# Designing a minibinder against YceD

The target is the large ribosomal RNA subunit accumulation protein YceD from Cellvibrionaceae.

Target sequence: MSSTPANPRLPRMIDVRKFAQQGIHLAGDVPVSGMERLAAESLNSDQATVAAVLEFGVDEERHRLIRGTADCSVQVTCQRCLEPVEVALHADINLAIVWDEEKAKQLVKSLDPLIVGEGPADLYAIIEDELLLELPIASYHDHDCIAQTSFGEEVEDTGAKSSNPFQVLEQLKGSPKS

Starting minibinder: DRRLYRLFERRFREYEREYRGFMEERRQLKGRGAGEEYIRFKRRFRRFFEEFMEFLREFYAFLRRLRQ

Folding the sequences together gives this model.
Amino acid sequence: MSSTPANPRLPRMIDVRKFAQQGIHLAGDVPVSGMERLAAESLNSDQATVAAVLEFGVDEERHRLIRGTADCSVQVTCQRCLEPVEVALHADINLAIVWDEEKAKQLVKSLDPLIVGEGPADLYAIIEDELLLELPIASYHDHDCIAQTSFGEEVEDTGAKSSNPFQVLEQLKGSPKS
Amino acid sequence: DRRLYRLFERRFREYEREYRGFMEERRQLKGRGAGEEYIRFKRRFRRFFEEFMEFLREFYAFLRRLRQ
Repeated sequence: MSSTPANPRLPRMIDVRKFAQQGIHLAGDVPVSGMERLAAESLNSDQATVAAVLEFGVDEERHRLIRGTADCSVQVTCQRCLEPVEVALHADINLAIVWDEEKAKQLVKSLDPLIVGEGPADLYAIIEDELLLELPIASYHDHDCIAQTSFGEEVEDTGAKSSNPFQVLEQLKGSPKS
Repeated sequence: DRRLYRLFERRFREYEREYRGFMEERRQLKGRGAGEEYIRFKRRFRRFFEEFMEFLREFYAFLRRLRQ
């Protein structure tokens, strides 16, 4: 029997201040399908998961902190060929829990404020916000993914790789013979 | 059609410049940081990103139709 359990699923609603006071350590998974905004940008959201490792704590100056990482791989549209491409997202999370914008103004420069009011907070949304900041505006396969066939008889691999996100459009537009 | 393609391309370039502006602002805020400014930045970026992703869906749908 090989029943090694999968990583635990992280709770969605938590009391972040209580967790910070208790020094809670969370490590586990969040389904991307539970993250509405990230799921909307993913082609494989019902299969994708975020792996997160979070340390809640209070530092010497009494800041309530959430620190850790979140990682996932999602499929997005390749800007070059329009087929799916896997993108690895990595977020370093370093958030200071504050009550409101006034308290956020008082935060030291190195701390990123997270405004949390009364009651439980949505941990999935917190992680999602950090991951969305890391999502690239354009994604490409790591090789020339436009087939050698560009409607011409040219079999020459030009190797003219471009960061131009419209490369697939040039292929479509430029199908007449040279 | 080539005119529509050029309109999409121009719009994409505008979004790309805006995105680069947001990323530079993020870098500056992380360096000198004021918590309120970072919160306002995140709100503006979220709105921008949602608009851009909606545009991309239209652009990709257009490109796929041309490919057929």

Every structure and every effect on binding described here is a computational prediction, and none has been measured.

## The target's Q79 and its K109–P113 segment

The first design changes Y to R at position 60, in the binder's second helix, where the tyrosine rests against the target's T77, Q79 and L82 and hydrogen-bonds to Q79. The change is expected to enhance affinity greatly. Arginine keeps the T77 contact and the hydrogen bond, while farther away the binder's G33 gains a backbone hydrogen bond to the target's S110. A flexible polar side chain may suit this partly polar site and let the whole binder settle better. This design becomes the incumbent, the best so far and the basis for further changes.

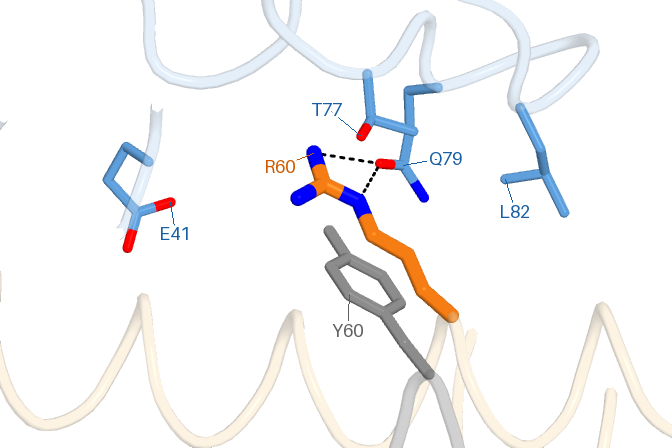
Y to R at position 60, with the old side chain in gray, the new in orange and the target's E41, T77, Q79 and L82 in blue. Only one of the repeated predictions is pictured each time, with dashes for its possible hydrogen bonds; some don't hold up in repeat predictions, and the text doesn't count them.

In the loop between the binder's helices, A34 only grazes the target's K109. Changing A to W at position 34 is expected to reduce affinity. Tryptophan lies against the target's L111 and D112 and forms a backbone hydrogen bond with K109, but the G33–S110 bond disappears, as does the packing of the binder's Y38 on the target's P113. The large ring probably gains its contacts at its neighbors' expense.

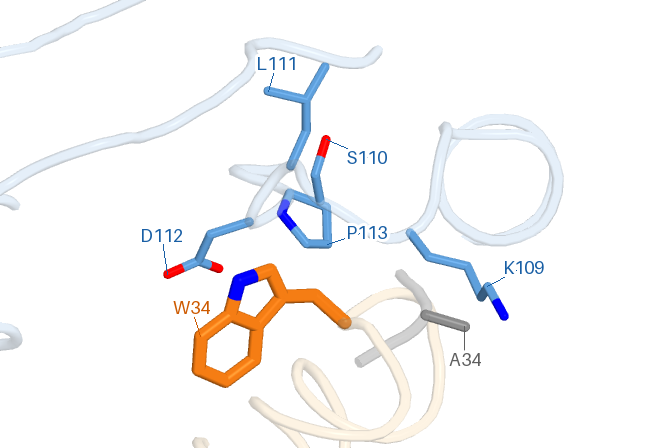
A to W at position 34, beside target residues K109 to P113.

The next design changes Y to W at position 38, early in helix 2, where tyrosine covers the target's L111, D112 and P113. Predicted affinity is essentially unchanged. Tryptophan retains D112 and P113 but loses L111, suggesting that either ring can serve here. The incumbent keeps tyrosine.

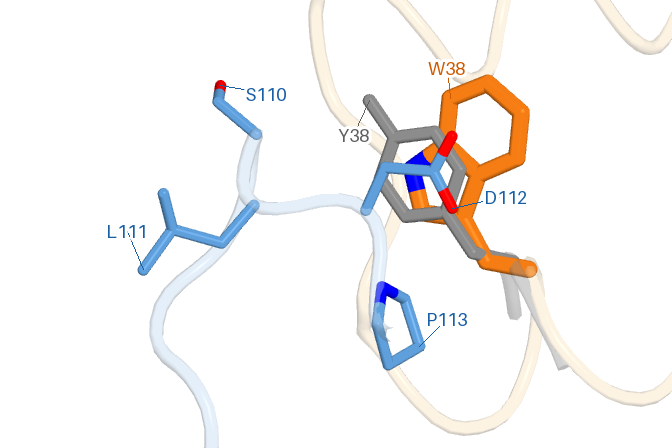
Y to W at position 38, beside target residues S110 to P113.

## Around the binder's turn and C-terminus

The binder's R27, in helix 1, has no lasting contact with the target. With R to H at position 27, affinity is expected to stay about the same. Histidine finds no partner either, which probably explains the indifference, and it is not adopted.

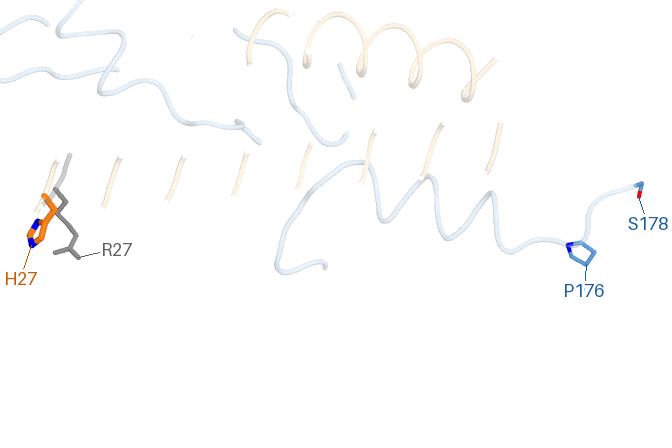
R to H at position 27, with the target's P176 and S178.

At the start of helix 2, G35 lightly brushes the target's A104, L107, L111 and P113. A design with G to Y at position 35 is expected to reduce affinity sharply. The variant cannot be placed reliably on the target, so its contacts are unknown. A plausible explanation is that glycine permits a close approach that leaves no room for a ring.

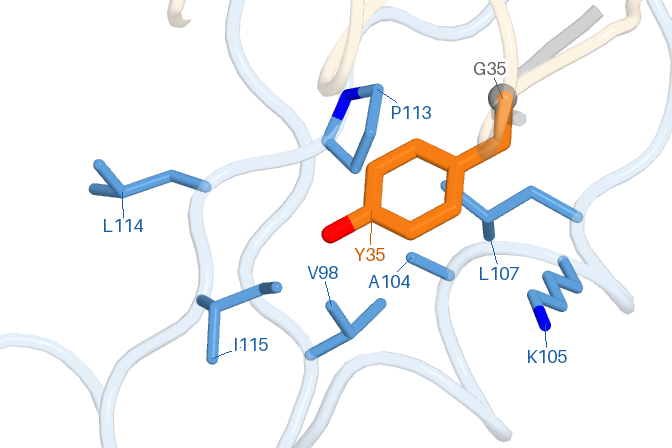
G to Y at position 35, with the variant overlaid on the earlier pose, near the target's A104, L107 and P113.

Near the binder's C-terminus, R67 leans on the target's L82. Changing R to T at position 67 has no appreciable effect on predicted affinity. The shorter threonine makes no steady contact, so the arginine's packing appears dispensable. The incumbent stands.

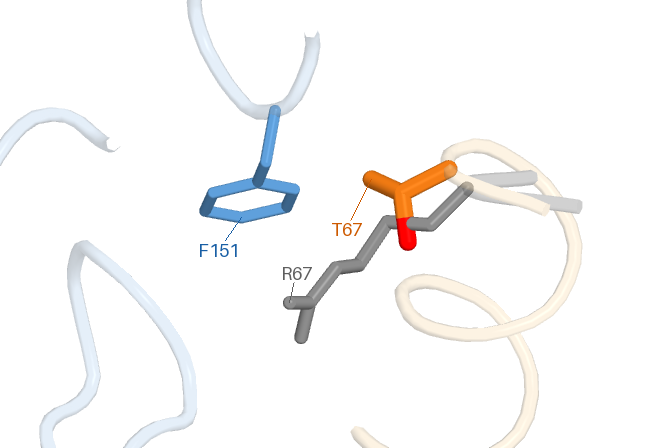
R to T at position 67, with the old binder overlaid on the new pose, near the target's F151.

Another design changes M to Y at position 23, a helix 1 site in marginal contact with the target's L133. A large reduction in affinity is expected. Tyrosine does not engage the target, although the binder's R60 gains a salt bridge to the target's E41. These contacts do not account for the loss, and methionine stays.

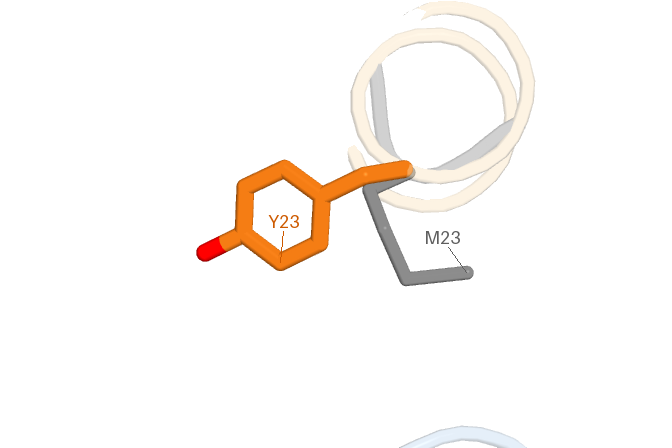
M to Y at position 23, with the old binder overlaid on the new pose and no target residue close enough to draw.

The binder's R67, against the target's L82, is varied again with R to K at position 67. Affinity is expected to hold level. Lysine only skims the target's C81 and L82. Together with the threonine result, this suggests that neither length nor charge matters much here, and arginine is retained.

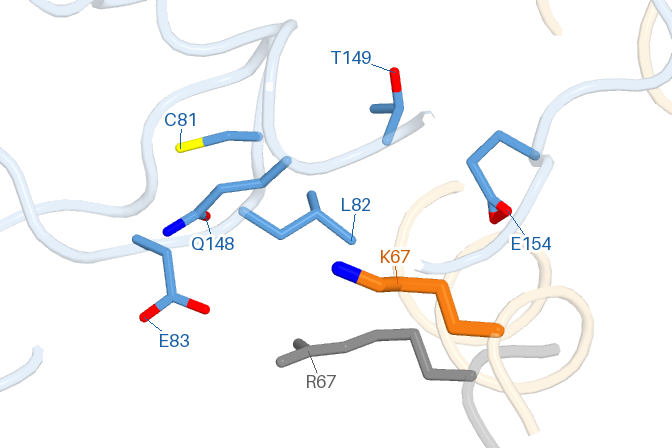
R to K at position 67, with target residues including C81, L82 and E83.

## The target's I137 and the margins of the interface

Midway along helix 2, F52 presses on the target's I137. The change of F to A at position 52 is expected to enhance affinity. Alanine scarcely reaches I137, but the binder shifts so that its F49, M53 and L56 all pack on that residue, while some contact with the target's L132 and L133 is lost. The ring may have been holding these hydrophobic neighbors away from the isoleucine. This design becomes the incumbent, carrying both R60 and A52.

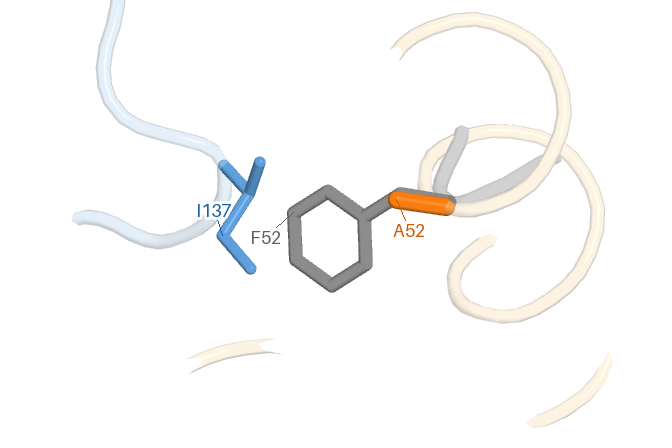
F to A at position 52, with the old binder overlaid on the new pose, beside the target's I137.

On this background, Y to W at position 38 is tested again, with tyrosine still covering the target's L111, D112 and P113. Once more, little difference in affinity is expected. Tryptophan again gives up L111, and the binder's I39 now touches the target's E101. The larger ring seems to offer no net advantage and is left out.

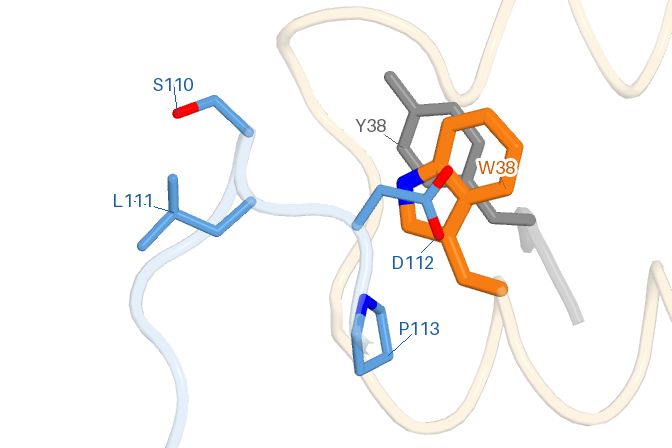
Y to W at position 38, next to the target's S110, L111, D112 and P113.

A change of E to K at position 58 reverses the charge of a helix 2 residue with no stable target contact. Predicted affinity stays much as it was. The binder moves, and its L66 backbone hydrogen-bonds to the target's S150, but lysine itself remains unengaged. Charge probably matters little at this site, which keeps its glutamate.

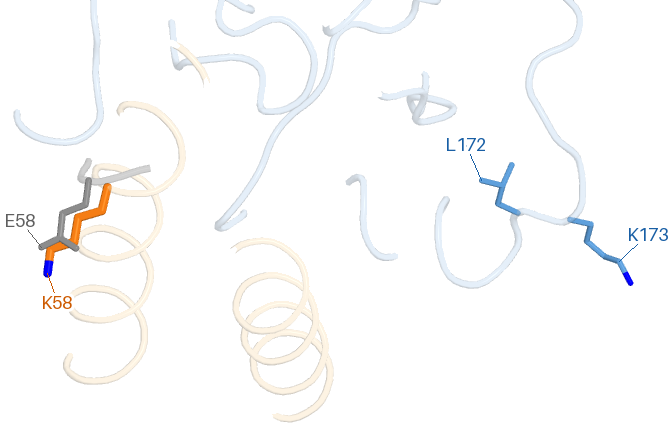
E to K at position 58, with the target's L172 and K173.

The binder's loop residue G31 just touches the target's S110. For G to Y at position 31, the expected effect on affinity is neutral. Tyrosine makes no persistent contact, and in a shifted pose the binder's A34 and G35 form backbone hydrogen bonds with the target's K109. Unlike position 35, this site apparently has room for a ring, although the change is not kept.

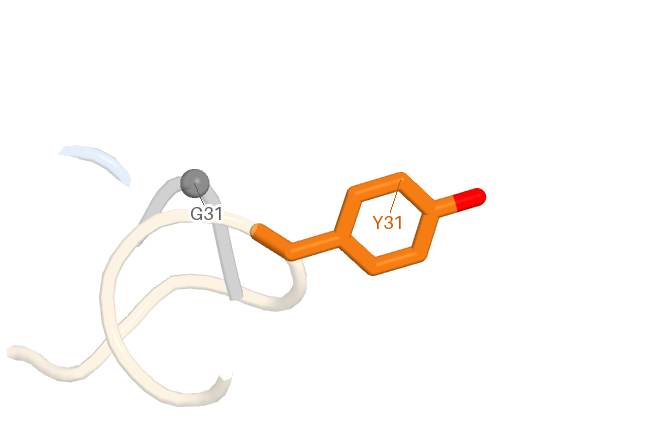
G to Y at position 31, with the old binder overlaid on the new pose and no target residue within drawing range.

Early in helix 1, L7 has no regular contact with the target. Changing L to A at position 7 is expected to leave affinity intact. Alanine is equally uninvolved, as would fit a site outside the interface, and the incumbent remains.

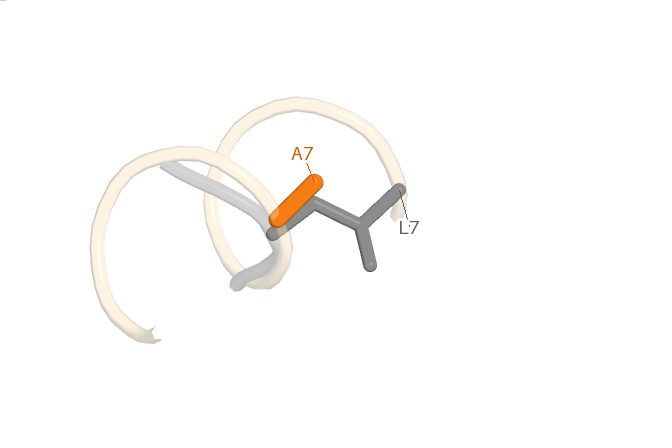
L to A at position 7, with the old binder overlaid on the new pose and no target residue near enough to show.

## The surface around the target's E41, L82 and P136

In helix 2, M53 lies against the target's E41 and I137. The design with M to R at position 53 is expected to bind about as well as the incumbent. Arginine forms a salt bridge with E41 and a hydrogen bond to the I137 backbone, but the binder shifts and its F49 leaves I137. The polar gains may merely offset lost packing, and methionine is kept.

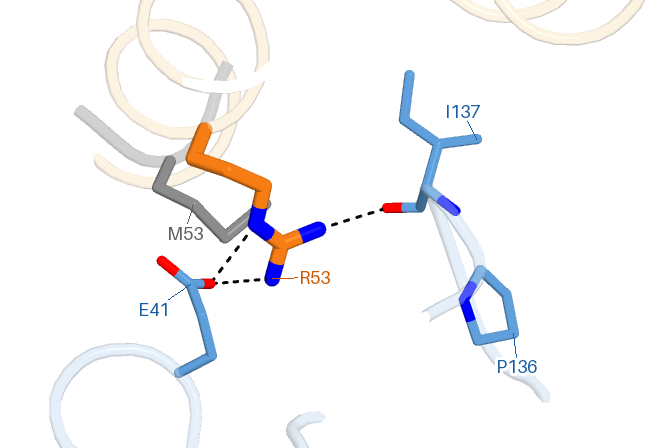
M to R at position 53, with the target's E41, P136 and I137.

Farther along that helix, L63 sits on the target's L82. No clear change in affinity is expected from L to V at position 63. Valine still reaches L82, and the binder's R67 trades its salt bridge with the target's E83 for packing on L82. A smaller hydrophobic side chain seems sufficient, but leucine stays.

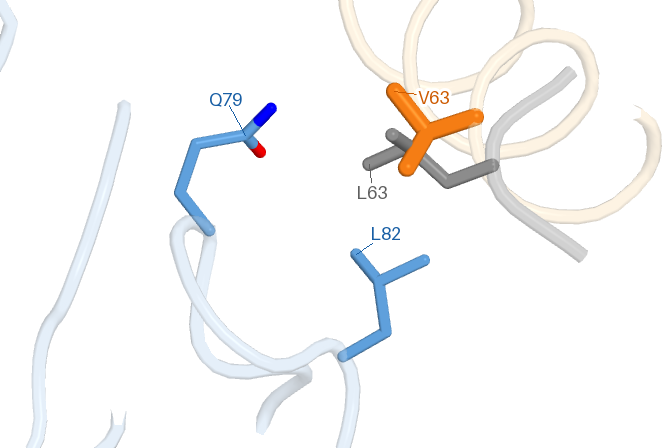
L to V at position 63, with the target's Q79 and L82.

The binder's M53, spanning the target's E41 and I137, is next given M to L at position 53. Predicted affinity again holds steady. Leucine touches E41 only, while a shift brings the binder's A52 onto I137. Small adjustments of pose seem to absorb different side chains here, so the incumbent stands.

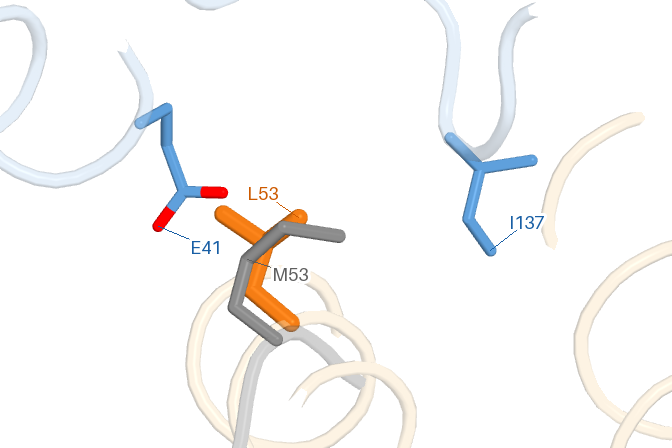
M to L at position 53, with the target's E41 and I137.

On helix 1, Y19 lies over the target's P136 and I137. With Y to H at position 19, affinity is expected to be comparable. Histidine keeps I137 but loses P136, and as the binder shifts, its F48 replaces F49 on I137. Continued coverage of the isoleucine may explain the tolerance. The change is not carried forward.

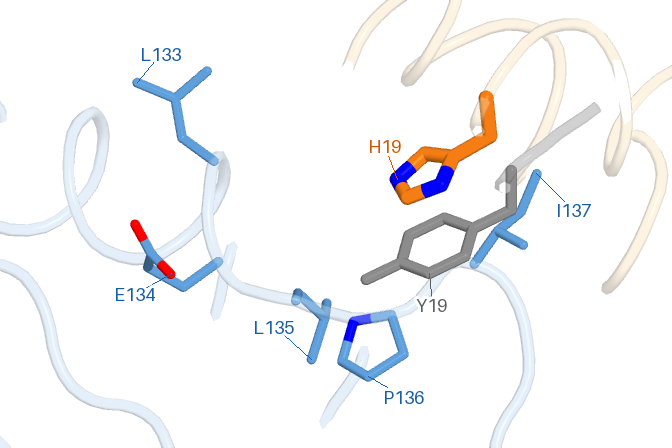
Y to H at position 19, with target residues L133 to I137.

## What the target favors

The best design combines Y to R at position 60 with F to A at position 52. Its interface is confidently modelled, and it is expected to have much greater affinity than the starting binder.

Final sequence: DRRLYRLFERRFREYEREYRGFMEERRQLKGRGAGEEYIRFKRRFRRFFEEAMEFLREFRAFLRRLRQ

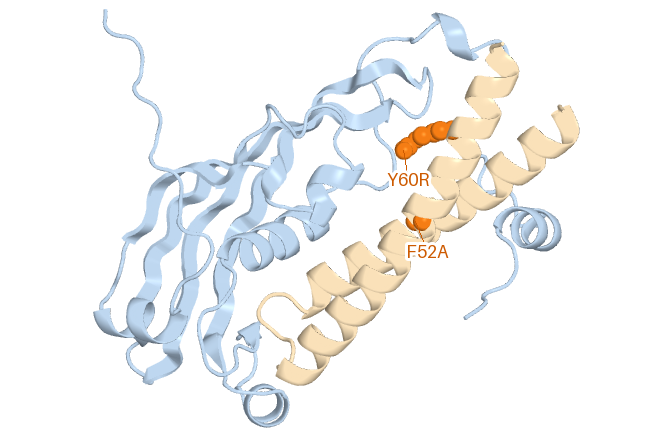
The final complex, with the target in pale blue, the binder in pale orange and the side chains that differ from the start as orange spheres.

The predictions favor arginine over tyrosine at binder position 60, beside the target's T77 and Q79. They also favor a small residue at 52, with hydrophobic F49, M53 and L56 gathered around the target's I137, although 53 also accepts arginine or leucine. Either ring tested serves at 19, over I137, and at 38, over the target's D112 and P113. Leucine or valine suits 63, against the target's L82.

Positive binder residues meet the target's acidic ones in the model: R26 with E134, K42 with D112 and E130, R43 with E101, and R57 with E41. These pairs were not varied, so their individual worth is unknown. The substitutions tried at binder positions 7, 27, 31, 58 and 67 make little predicted difference.

The predictions argue against bulky rings at binder positions 34 and 35, where the turn approaches the target closely, and against tyrosine at 23. At the turn they favor keeping alanine and glycine, with the backbone of the binder's G33 free to pair with the target's S110.